The starting design is an antibody Fv modelled against ribosome hibernation promoting factor from a Saprospiraceae bacterium.

Target: MKININTVHFTADGKLRDHISEKLNKLVKFYDKLLGVEVFLKLENSGQVKDKIVELEAKLPGKTIFASATDKTFESSLDQAHEIIVRQLKRNKEKLKQAS

Starting design: VH: QVQLTESGPGLVAPSQSLSITCTVSGFSLTRNVIHWVRQPPGKGLEWLVVIFTKRSENYNSALKSRLSISKDNSKSQVFLKMNSLQTDDTAMYYCARDYDLDYWGQGTTLTVSS VL: DIELTQSPATLSVTPGDSVSLSCRASQSIIKNLHWYQQKSHESPRLLIKYISKLVSGIPSRFSGSGSGTDFTLSINSVETEDFGMYFCQQGFEQPFTFGGGTKLEIK

This is the structural model for those sequences.
């Protein structure tokens, strides 16, 4: 499965990139037809400390599902966006069973 | 300064096609997604379509057969086409940015009338 | 499709009152609930994202709360500029859907 990590105006360190890749590579256990995930890491000004945005575009055959989350760390934002993607993958798996 | 601006024909006859353009500035279409949303006069909001950073598209299934979306990243433009217009397609058409619809254009009015 | 039900349809208040607007989802949308204000002849403006995150530039008298299927927008001490329509929107599952809106009007 292909995972692309995109950043804007900063460089994500190797530990963060490895963490993202390890977590997202496990998504295939929820939907084995998953083709890939585009990841966007963004920063947002919220006053004192920038919020960390994670956006996920998970590509399925014939459609894309997506989720976004914002929190004080990229790891927490990833956890939240990942939960949304997992729920959508499970729902898409149920729809395939019903359609066949 | 994030800005989105819609432009379109204003008045169109039934059965014709709509082509409207969203021109953006202050951000890149290579890192941001664009949605189209419409609002009939005096009514609520209806999501139409999204175009993703890598050009995949998701359509509202109720309208999918009549809609197409595309973009030109270098011109900072997103294009919506809608075929087989009817009077109930009369609405304000907005483009909006990203997964949380954080910035909206001013909208462009479409009137479908003889 | 995920249906969002807003109540009440209309709130008539005097400036200075505090109000709460309700949005109920037909199924769990986790934290993917956003609130918009739309004044007459204007485009929607994002007020609050992900239930409770106040957008930069929005007055602190606006706040959001809730979880799962039940969500609330609160305005502490309504000002005259706050009158207009308020919509909730779910970003959890396509098609994205909006509530029918709550009109906040002067009493």
């Amino acid at each position: 499965m292909k995972i692309n990590i995109n950043t804007v105006h900063f460089t994500a360190d190797g530990k963060l990139r490895d963490h993202i890749s390890e977590k997202l590579n496990k998504l295939v256990k929820f939907y084995d037809k998953l083709l890939g995930v585009e990841v966007f890491l963004k920063l947002e000004n919220s006053g004192q400390v920038k919020d960390k945005i994670v956006e996920l575009e998970a590509k399925l055959p014939g459609k894309t599902i997506f989720a976004s989350a914002t929190d004080k760390t990229f790891e927490s934002s990833l956890d939240q966006a990942h939960e949304i993607i997992v729920r959508q993958l499970k729902r898409n798996k149920e729809k395939l069973k019903q359609a066949s | 300064q994030v800005q989105l601006t819609e432009s379109g024909p204003g008045l169109v006859a039934p059965s014709q096609s709509l082509s409207i353009t969203c021109t953006v500035s202050g951000f890149s279409l290579t890192r941001n997604v664009i949605h189209w949303v419409r609002q009939p006069p005096g009514k609520g909001l209806e999501w139409l379509v999204v175009i993703f950073t890598k050009r995949s598209e998701n359509y509202n299934s109720a309208l999918k057969s009549r809609l197409s979306i595309s973009k030109d990243n270098s011109k900072s433009q997103v294009f919506l086409k809608m075929n087989s217009l009817q009077t109930d397609d009369t609405a304000m058409y907005y483009c909006a940015r990203d997964y949380d619809l954080d910035y909206w254009g001013q909208g462009t009015t479409l009137t479908v009338s003889s | 499709d995920i249906e969002l039900t807003q109540s009440p349809a209309t709130l008539s208040v005097t400036p200075g009152d505090s109000v709460s607007l309700s949005c109920r989802a037909s199924q769990s949308i986790i934290k993917n609930l956003h609130w918009y204000q739309q004044k007459s002849h204007e485009s929607p403006r994002l007020l609050i994202k992900y239930i409770s995150k106040l957008v930069s530039g929005i007055p602190s008298r606006f706040s959001g709360s809730g979880s799962g299927t039940d969500f609330t927008l609160s305005i502490n001490s309504v000002e005259t500029e706050d009158f207009g329509m308020y919509f909730c929107q779910q970003g959890f599952e396509q098609p994205f859907t909006f509530g029918g809106g709550t009109k906040l009007e002067i009493k």

All structures and outcomes here are computed, not measured. Binder residues carry H: for the heavy chain or L: for the light chain, and target residues have no prefix. Numbering runs sequentially along each chain and follows no antibody scheme.

The heavy chain lies across the target's β-sheet, where H:F52, H:Y99 and the light chain's L:F96 gather around F66. The light chain also reaches a helix, laying L:I30 and L:F92 against I84 and R87. Salt bridges link H:D98 to K42, L:K49 to E44, L:K53 to D51 and L:E93 to R91. Each mutant is made from, and compared with, the best design so far, called the baseline.

## Mutant 1: H:Y99→P

H:Y99, in CDR-H3, rests against E55, F66 and S68 and hydrogen-bonds to E57. Here proline sharply lowers predicted binding. The complex cannot be modelled reliably, so the new contacts are unknown. Proline restricts the backbone and lacks an amide hydrogen, which may distort the loop. The edit is dropped.

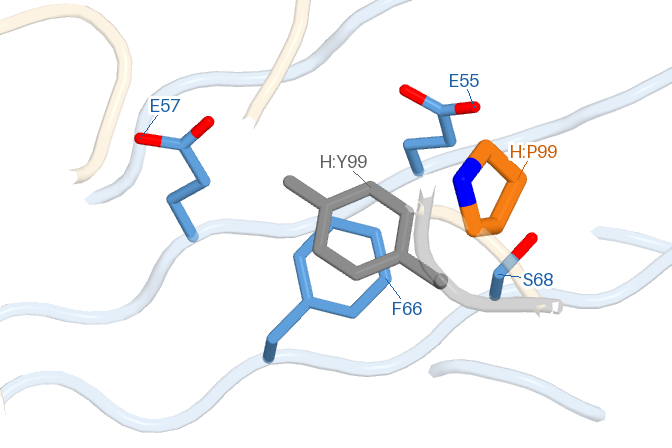
H:Y99→P, with the old side chain gray, the new one orange, and target residues E55, E57, F66 and S68 blue. Throughout, dashed lines are the polar contacts of just the one model drawn; only those that persist from model to model count as bonds in the text.

## Mutant 2: H:Y99→P/L:Q94→T

The same proline comes with an edit to L:Q94, a CDR-L3 residue that grazes T64 and F66. Introducing the pair greatly lowers predicted affinity. Again no dependable pose emerges. Proline alone is enough for such a loss, so this says little about threonine. The baseline stands.

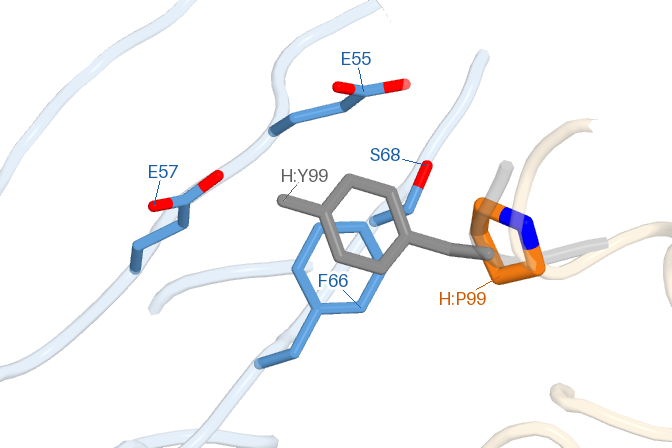
H:Y99→P in the double mutant, near E55, E57, F66 and S68.

## Mutant 3: L:F92→V

L:F92, in CDR-L3, lies along the helix at I84, R87, Q88 and R91. In the valine mutant, modelled recognition of the target is better, and it becomes the baseline.

The ring's contacts give way to backbone hydrogen bonds from L:V92 to Q88 and from L:S28 to R87, while H:H35 and H:V50 reach F66. H:T53 loses its bond to E57, and L:I30 leaves R87. A smaller side chain probably lets the light-chain backbone settle closer to the helix.

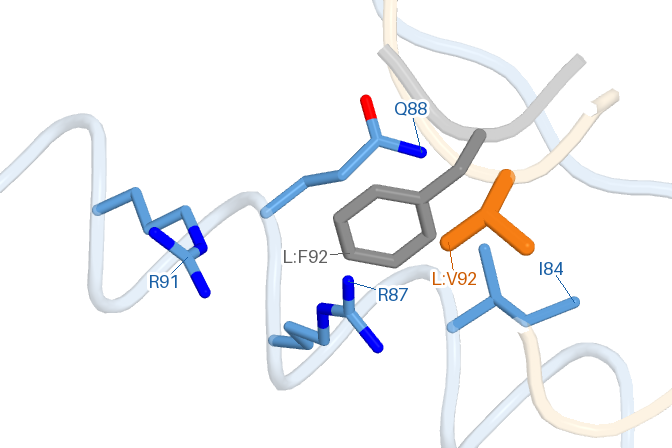
L:F92→V beside I84, R87, Q88 and R91.

## Mutant 4: H:N32→Y/L:N32→I

H:N32, in CDR-H1, only brushes K42, while L:N32, in CDR-L1, hydrogen-bonds to the backbone of S68. Against the baseline, this mutant's binding is predicted to be worse, and it is set aside.

The tyrosine adds no contact. The isoleucine meets I84 but cannot bond to S68, and L:E93 loses a salt bridge to R87. Trading polar links for a nonpolar contact may be the cost, though neither edit is isolated.

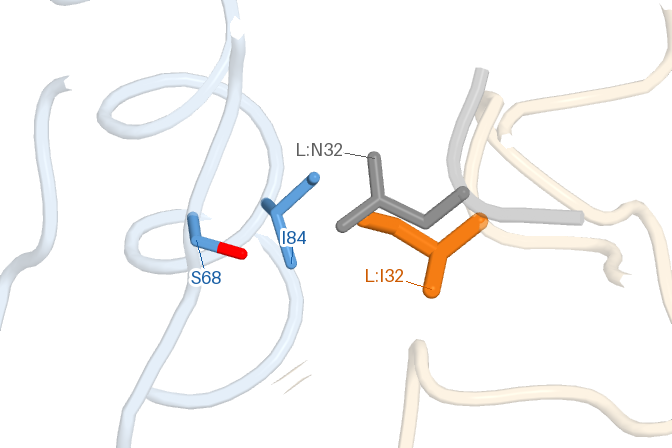
L:N32→I with S68 and I84.

## Mutant 5: H:K54→R/H:Y99→A

H:K54, in CDR-H2, leans on E38, and H:Y99 contacts E55, E57, F66 and S68. The computed consequence for complex formation is a gain, and both edits enter the baseline.

Arginine adds a salt bridge to E38, while alanine keeps only the F66 contact. H:T53 regains its bond to E57, H:R31 reaches F40, and H:V33 meets F66 as H:H35, H:V50 and L:Q94 leave it. Better charge pairing, extra room to settle on the sheet, or both could be responsible.

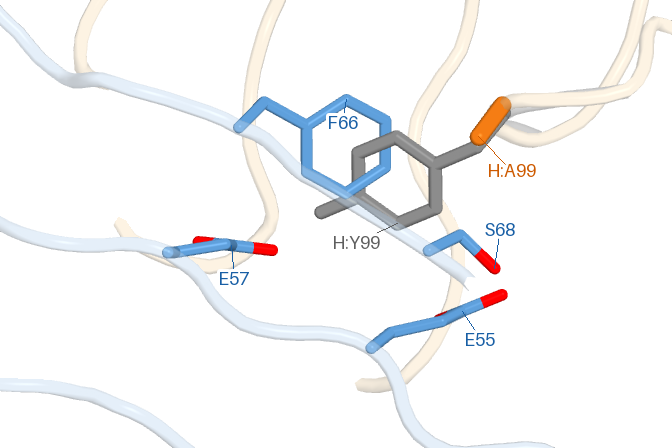
H:Y99→A facing E55, E57, F66 and S68.

## Mutant 6: L:K53→Q

L:K53, in CDR-L2, forms a salt bridge with D51 and touches T70. Here glutamine keeps predicted binding about steady. It lies against K50 and hydrogen-bonds to the backbone of T70, which plausibly offsets the lost charge pair. The baseline retains lysine.

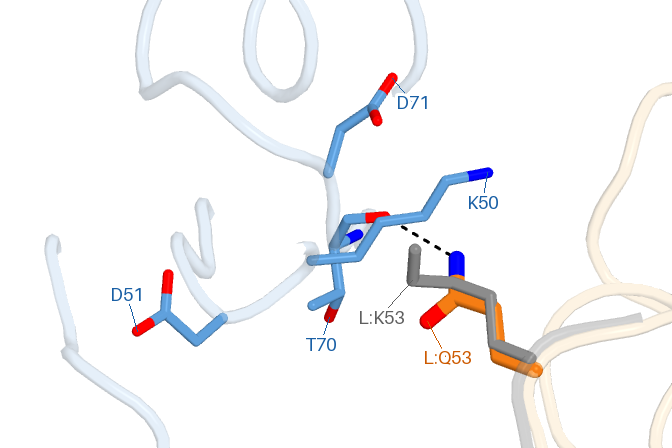
L:K53→Q among K50, D51, T70 and D71.

## Mutant 7: L:I30→L

L:I30, in CDR-L1, sits against E83 and I84 on the helix. Introducing leucine roughly preserves expected affinity. It covers the same residues, and a hydrogen bond to the S68 backbone passes from L:N32 to L:Y50. The patch seems to accept either aliphatic shape, and isoleucine stays.

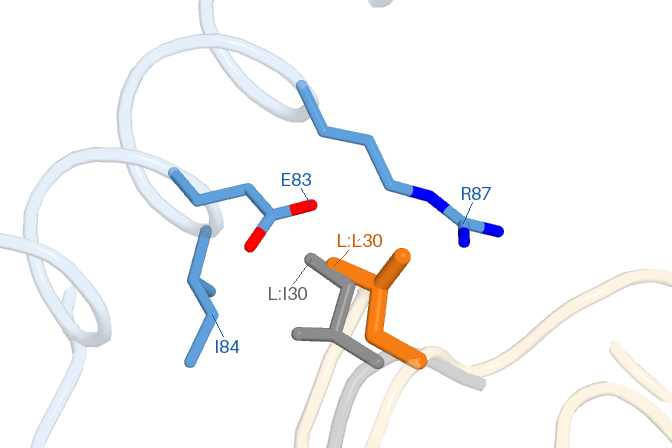
L:I30→L next to E83, I84 and R87.

## Mutant 8: H:F52→Y

H:F52, in CDR-H2, lies over E57, T64 and F66. In the tyrosine mutant, predicted recognition is far poorer, so phenylalanine stays.

The ring keeps the same neighbours, and only the L:K53 salt bridge to D51 disappears. These contacts do not explain so large a loss. One possibility is that the added hydroxyl is buried without a partner.

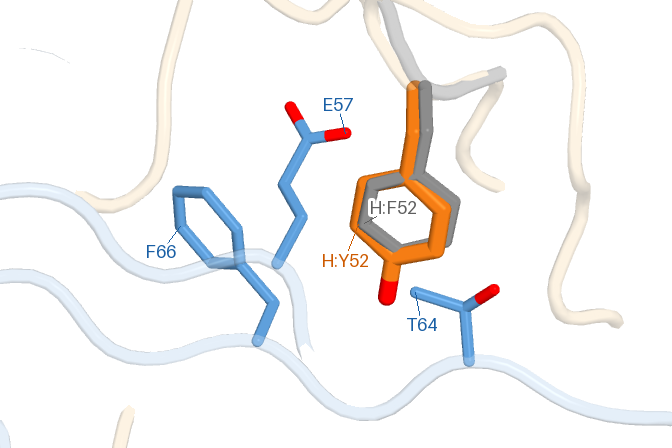
H:F52→Y over E57, T64 and F66.

## Mutant 9: L:Q27→R

L:Q27, in CDR-L1, hydrogen-bonds to R91. With arginine there, computed binding is about equivalent to the baseline's. The bond is gone, and a positive charge now sits near R87 and R91. Solvent and side-chain flexibility may soften the repulsion. The edit is not kept.

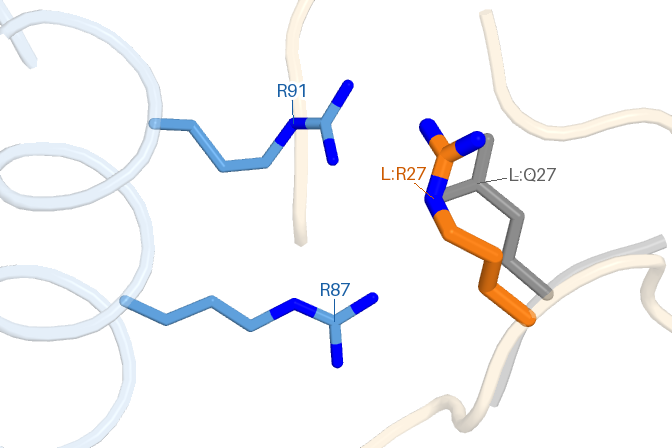
L:Q27→R near R87 and R91.

## Mutant 10: H:V33→Y/H:R54→L

H:V33, in CDR-H1, touches F66, and H:R54 forms a salt bridge with E38. The predicted effect on complex formation is a loss, and neither edit is kept.

Both new residues retain those neighbours, but leucine cannot pair with a charge. H:R31 and H:T53 leave F40, and H:T53 loses its bond to E57, although H:S56 gains contact with T64. The missing salt bridge or displacement by the bulky tyrosine could each contribute.

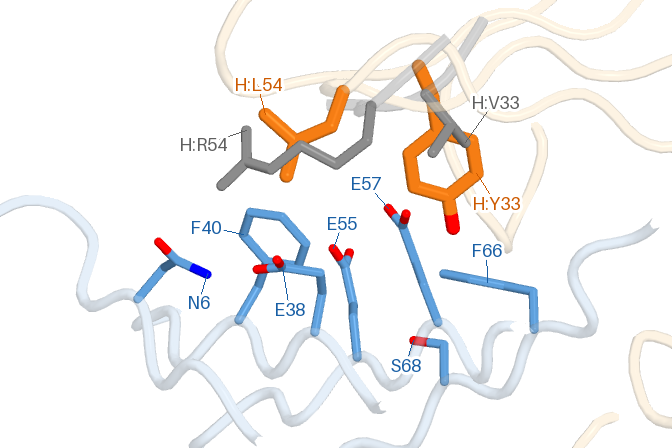
H:V33→Y/H:R54→L with target residues including E38, F40, E57 and F66.

## Mutant 11: H:D98→L/H:A99→F

In CDR-H3, H:D98 pairs with K42 but sits near the like-charged E55, and H:A99 touches F66. Here the two edits leave modelled binding about level, so the baseline is unchanged.

Leucine finds no lasting partner, and phenylalanine contacts F66. H:N32 now bonds to K42, and H:D100 reaches I53 and S68, while H:V33 leaves F66 and L:K53 leaves T70. New contacts and relief from repulsion may balance the lost salt bridge.

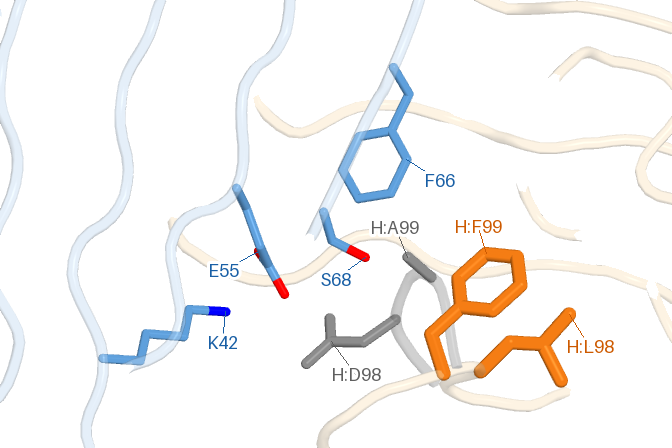
H:D98→L/H:A99→F beside K42, E55, F66 and S68.

## Mutant 12: H:N58→V/L:I30→L

H:N58, in CDR-H2, hydrogen-bonds to the backbone of T64, and L:I30 rests on E83 and I84. Introducing both edits lowers predicted affinity steeply, and they are discarded.

Valine hardly reaches T64, and leucine keeps the helix contacts. L:Q94 picks up a bond to the T64 backbone, and L:V92 meets I84. Because leucine alone is neutral, valine is the likelier cause. Its branched, nonpolar side chain may suit this site poorly, but the contacts do not account for the size of the drop.

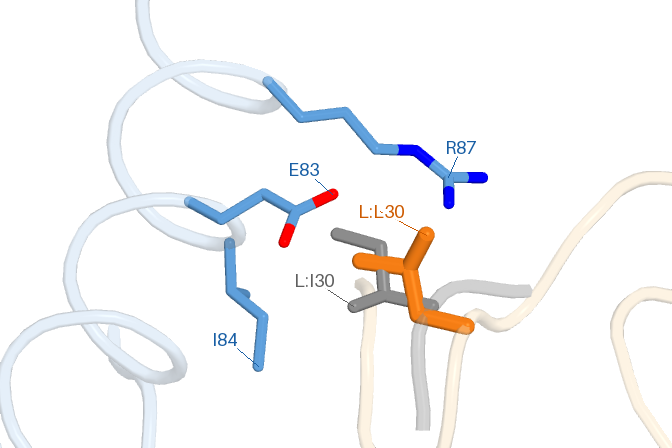
L:I30→L in the double mutant, with E83, I84 and R87.

## Mutant 13: H:F52→Y/L:S56→N

H:F52 covers E57, T64 and F66, whereas L:S56, in CDR-L2, has no stable contact. In this mutant, computed recognition is much poorer, and the baseline holds. Tyrosine keeps the ring's neighbours, and asparagine just skims S46. The result echoes tyrosine alone, again pointing to the hydroxyl.

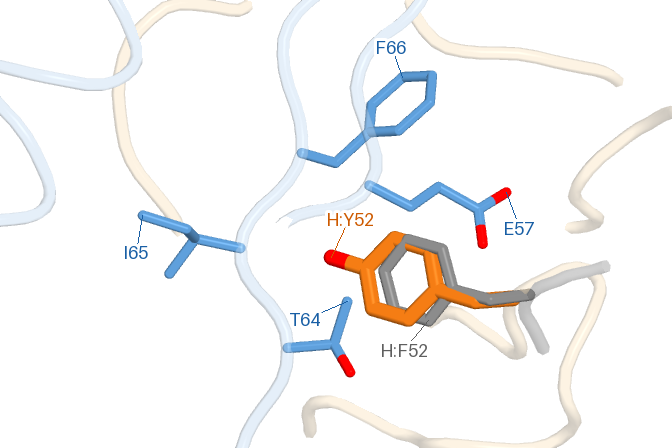
H:F52→Y with E57, T64, I65 and F66.

## Mutant 14: H:T53→V/L:I29→S

H:T53, in CDR-H2, touches F40 and E57 and hydrogen-bonds to the latter. L:I29, in CDR-L1, is in marginal contact with R87. Compared with the baseline, the mutant is predicted to bind worse and is dropped.

Valine keeps F40 but loses E57, and serine remains marginal. Contacts from H:R31 to F40, L:I30 to E83 and L:K53 to T70 also go. Valine resembles threonine without its hydroxyl, so the lost bond is a plausible cause, though serine may also loosen CDR-L1.

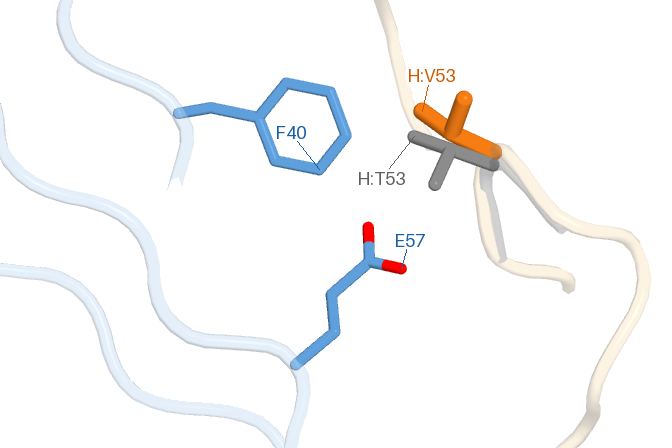
H:T53→V beside F40 and E57.

## Mutant 15: H:R31→W

H:R31, in CDR-H1, lies on V8 and F40, and its backbone hydrogen-bonds to K42. Tryptophan makes no clear difference to predicted complex formation. It keeps these contacts and adds N6, while L:K53 leaves T70. Extra surface here appears to buy little, and arginine remains.

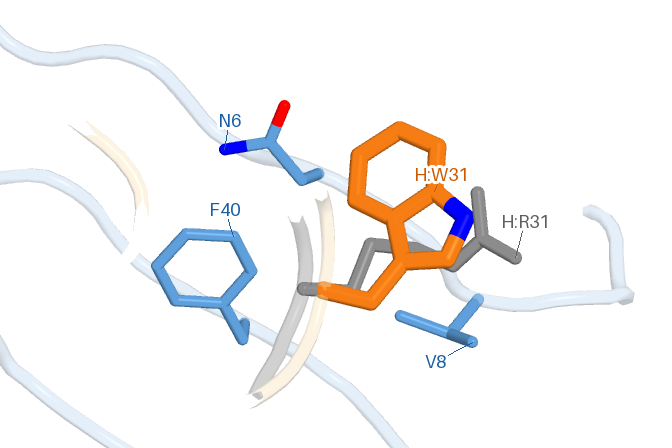
H:R31→W near N6, V8 and F40.

## Mutant 16: H:N58→S/L:Q94→T

H:N58 bonds to the backbone of T64, a residue that L:Q94 touches only lightly. Here the pair raises predicted binding, and both edits join the baseline.

Neither new residue holds a persistent target contact, so the contacts do not explain the gain. Shorter polar side chains may ease crowding near T64, but the credit cannot be assigned to either edit.

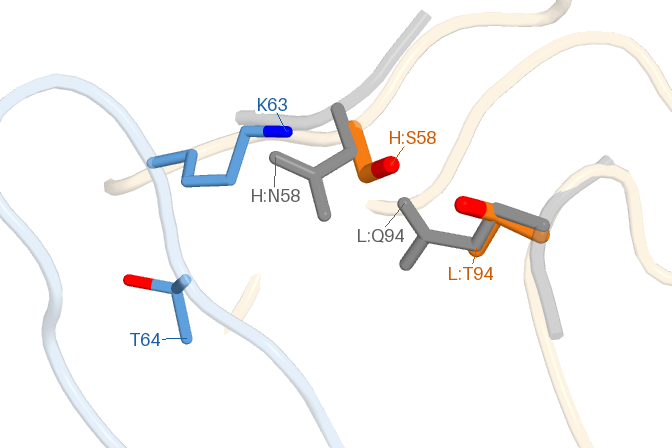
H:N58→S/L:Q94→T near K63 and T64.

## Mutant 17: H:R31→T

H:R31 still covers V8 and F40 and bonds to K42 through its backbone. Introducing threonine leaves expected affinity about the same. All these contacts survive, suggesting that they need neither arginine's length nor its charge. The edit is not carried forward.

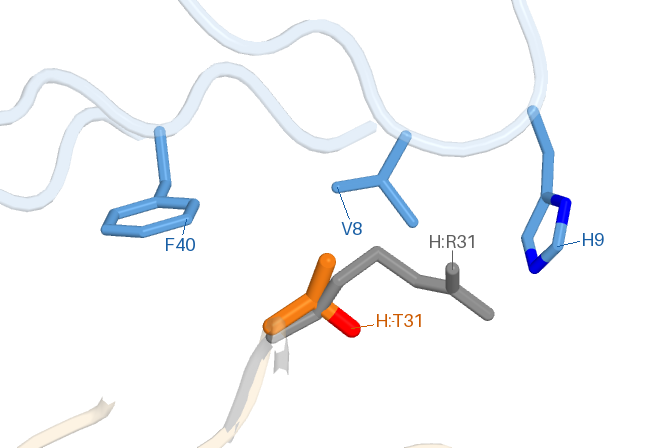
H:R31→T with V8, H9 and F40.

## The final design and what the target favors

The best design is mutant 16, which carries H:K54→R/H:N58→S/H:Y99→A/L:F92→V/L:Q94→T. It is predicted to bind far better than the start, and its interface is modelled with confidence.

Final design: VH: QVQLTESGPGLVAPSQSLSITCTVSGFSLTRNVIHWVRQPPGKGLEWLVVIFTRRSESYNSALKSRLSISKDNSKSQVFLKMNSLQTDDTAMYYCARDADLDYWGQGTTLTVSS VL: DIELTQSPATLSVTPGDSVSLSCRASQSIIKNLHWYQQKSHESPRLLIKYISKLVSGIPSRFSGSGSGTDFTLSINSVETEDFGMYFCQQGVETPFTFGGGTKLEIK

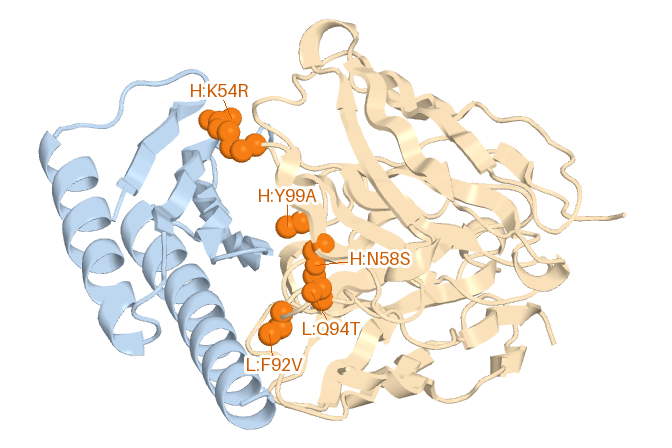
The whole final complex, with the target pale blue, the binder pale orange, and side chains that differ from the start as orange spheres.

On the sheet, the predictions favor a nonpolar cluster around F66, with phenylalanine at H:52 supported by H:V33, H:A99 and L:F96. Beside it they favor polar partners for the glutamates, a hydroxyl at H:53 for E57 and arginine at H:54 for E38. Near T64 they favor small polar residues at H:58 and L:94. The evidence for these polar positions, and for alanine at H:99, comes from paired edits.

On the helix, the predictions prefer valine to phenylalanine at L:92 and accept isoleucine or leucine at L:30, with L:E93 pairing with R91. Nearby, the bond from L:N32 to the S68 backbone appears worth keeping. H:31, L:27 and L:53 tolerate the replacements tried without a predicted gain.

The clearest things to avoid are proline at H:99 and tyrosine at H:52, and probably valine at H:58. Mutants that put nonpolar residues at H:53, H:54 or L:32 are also predicted to bind worse, though each carries a second edit.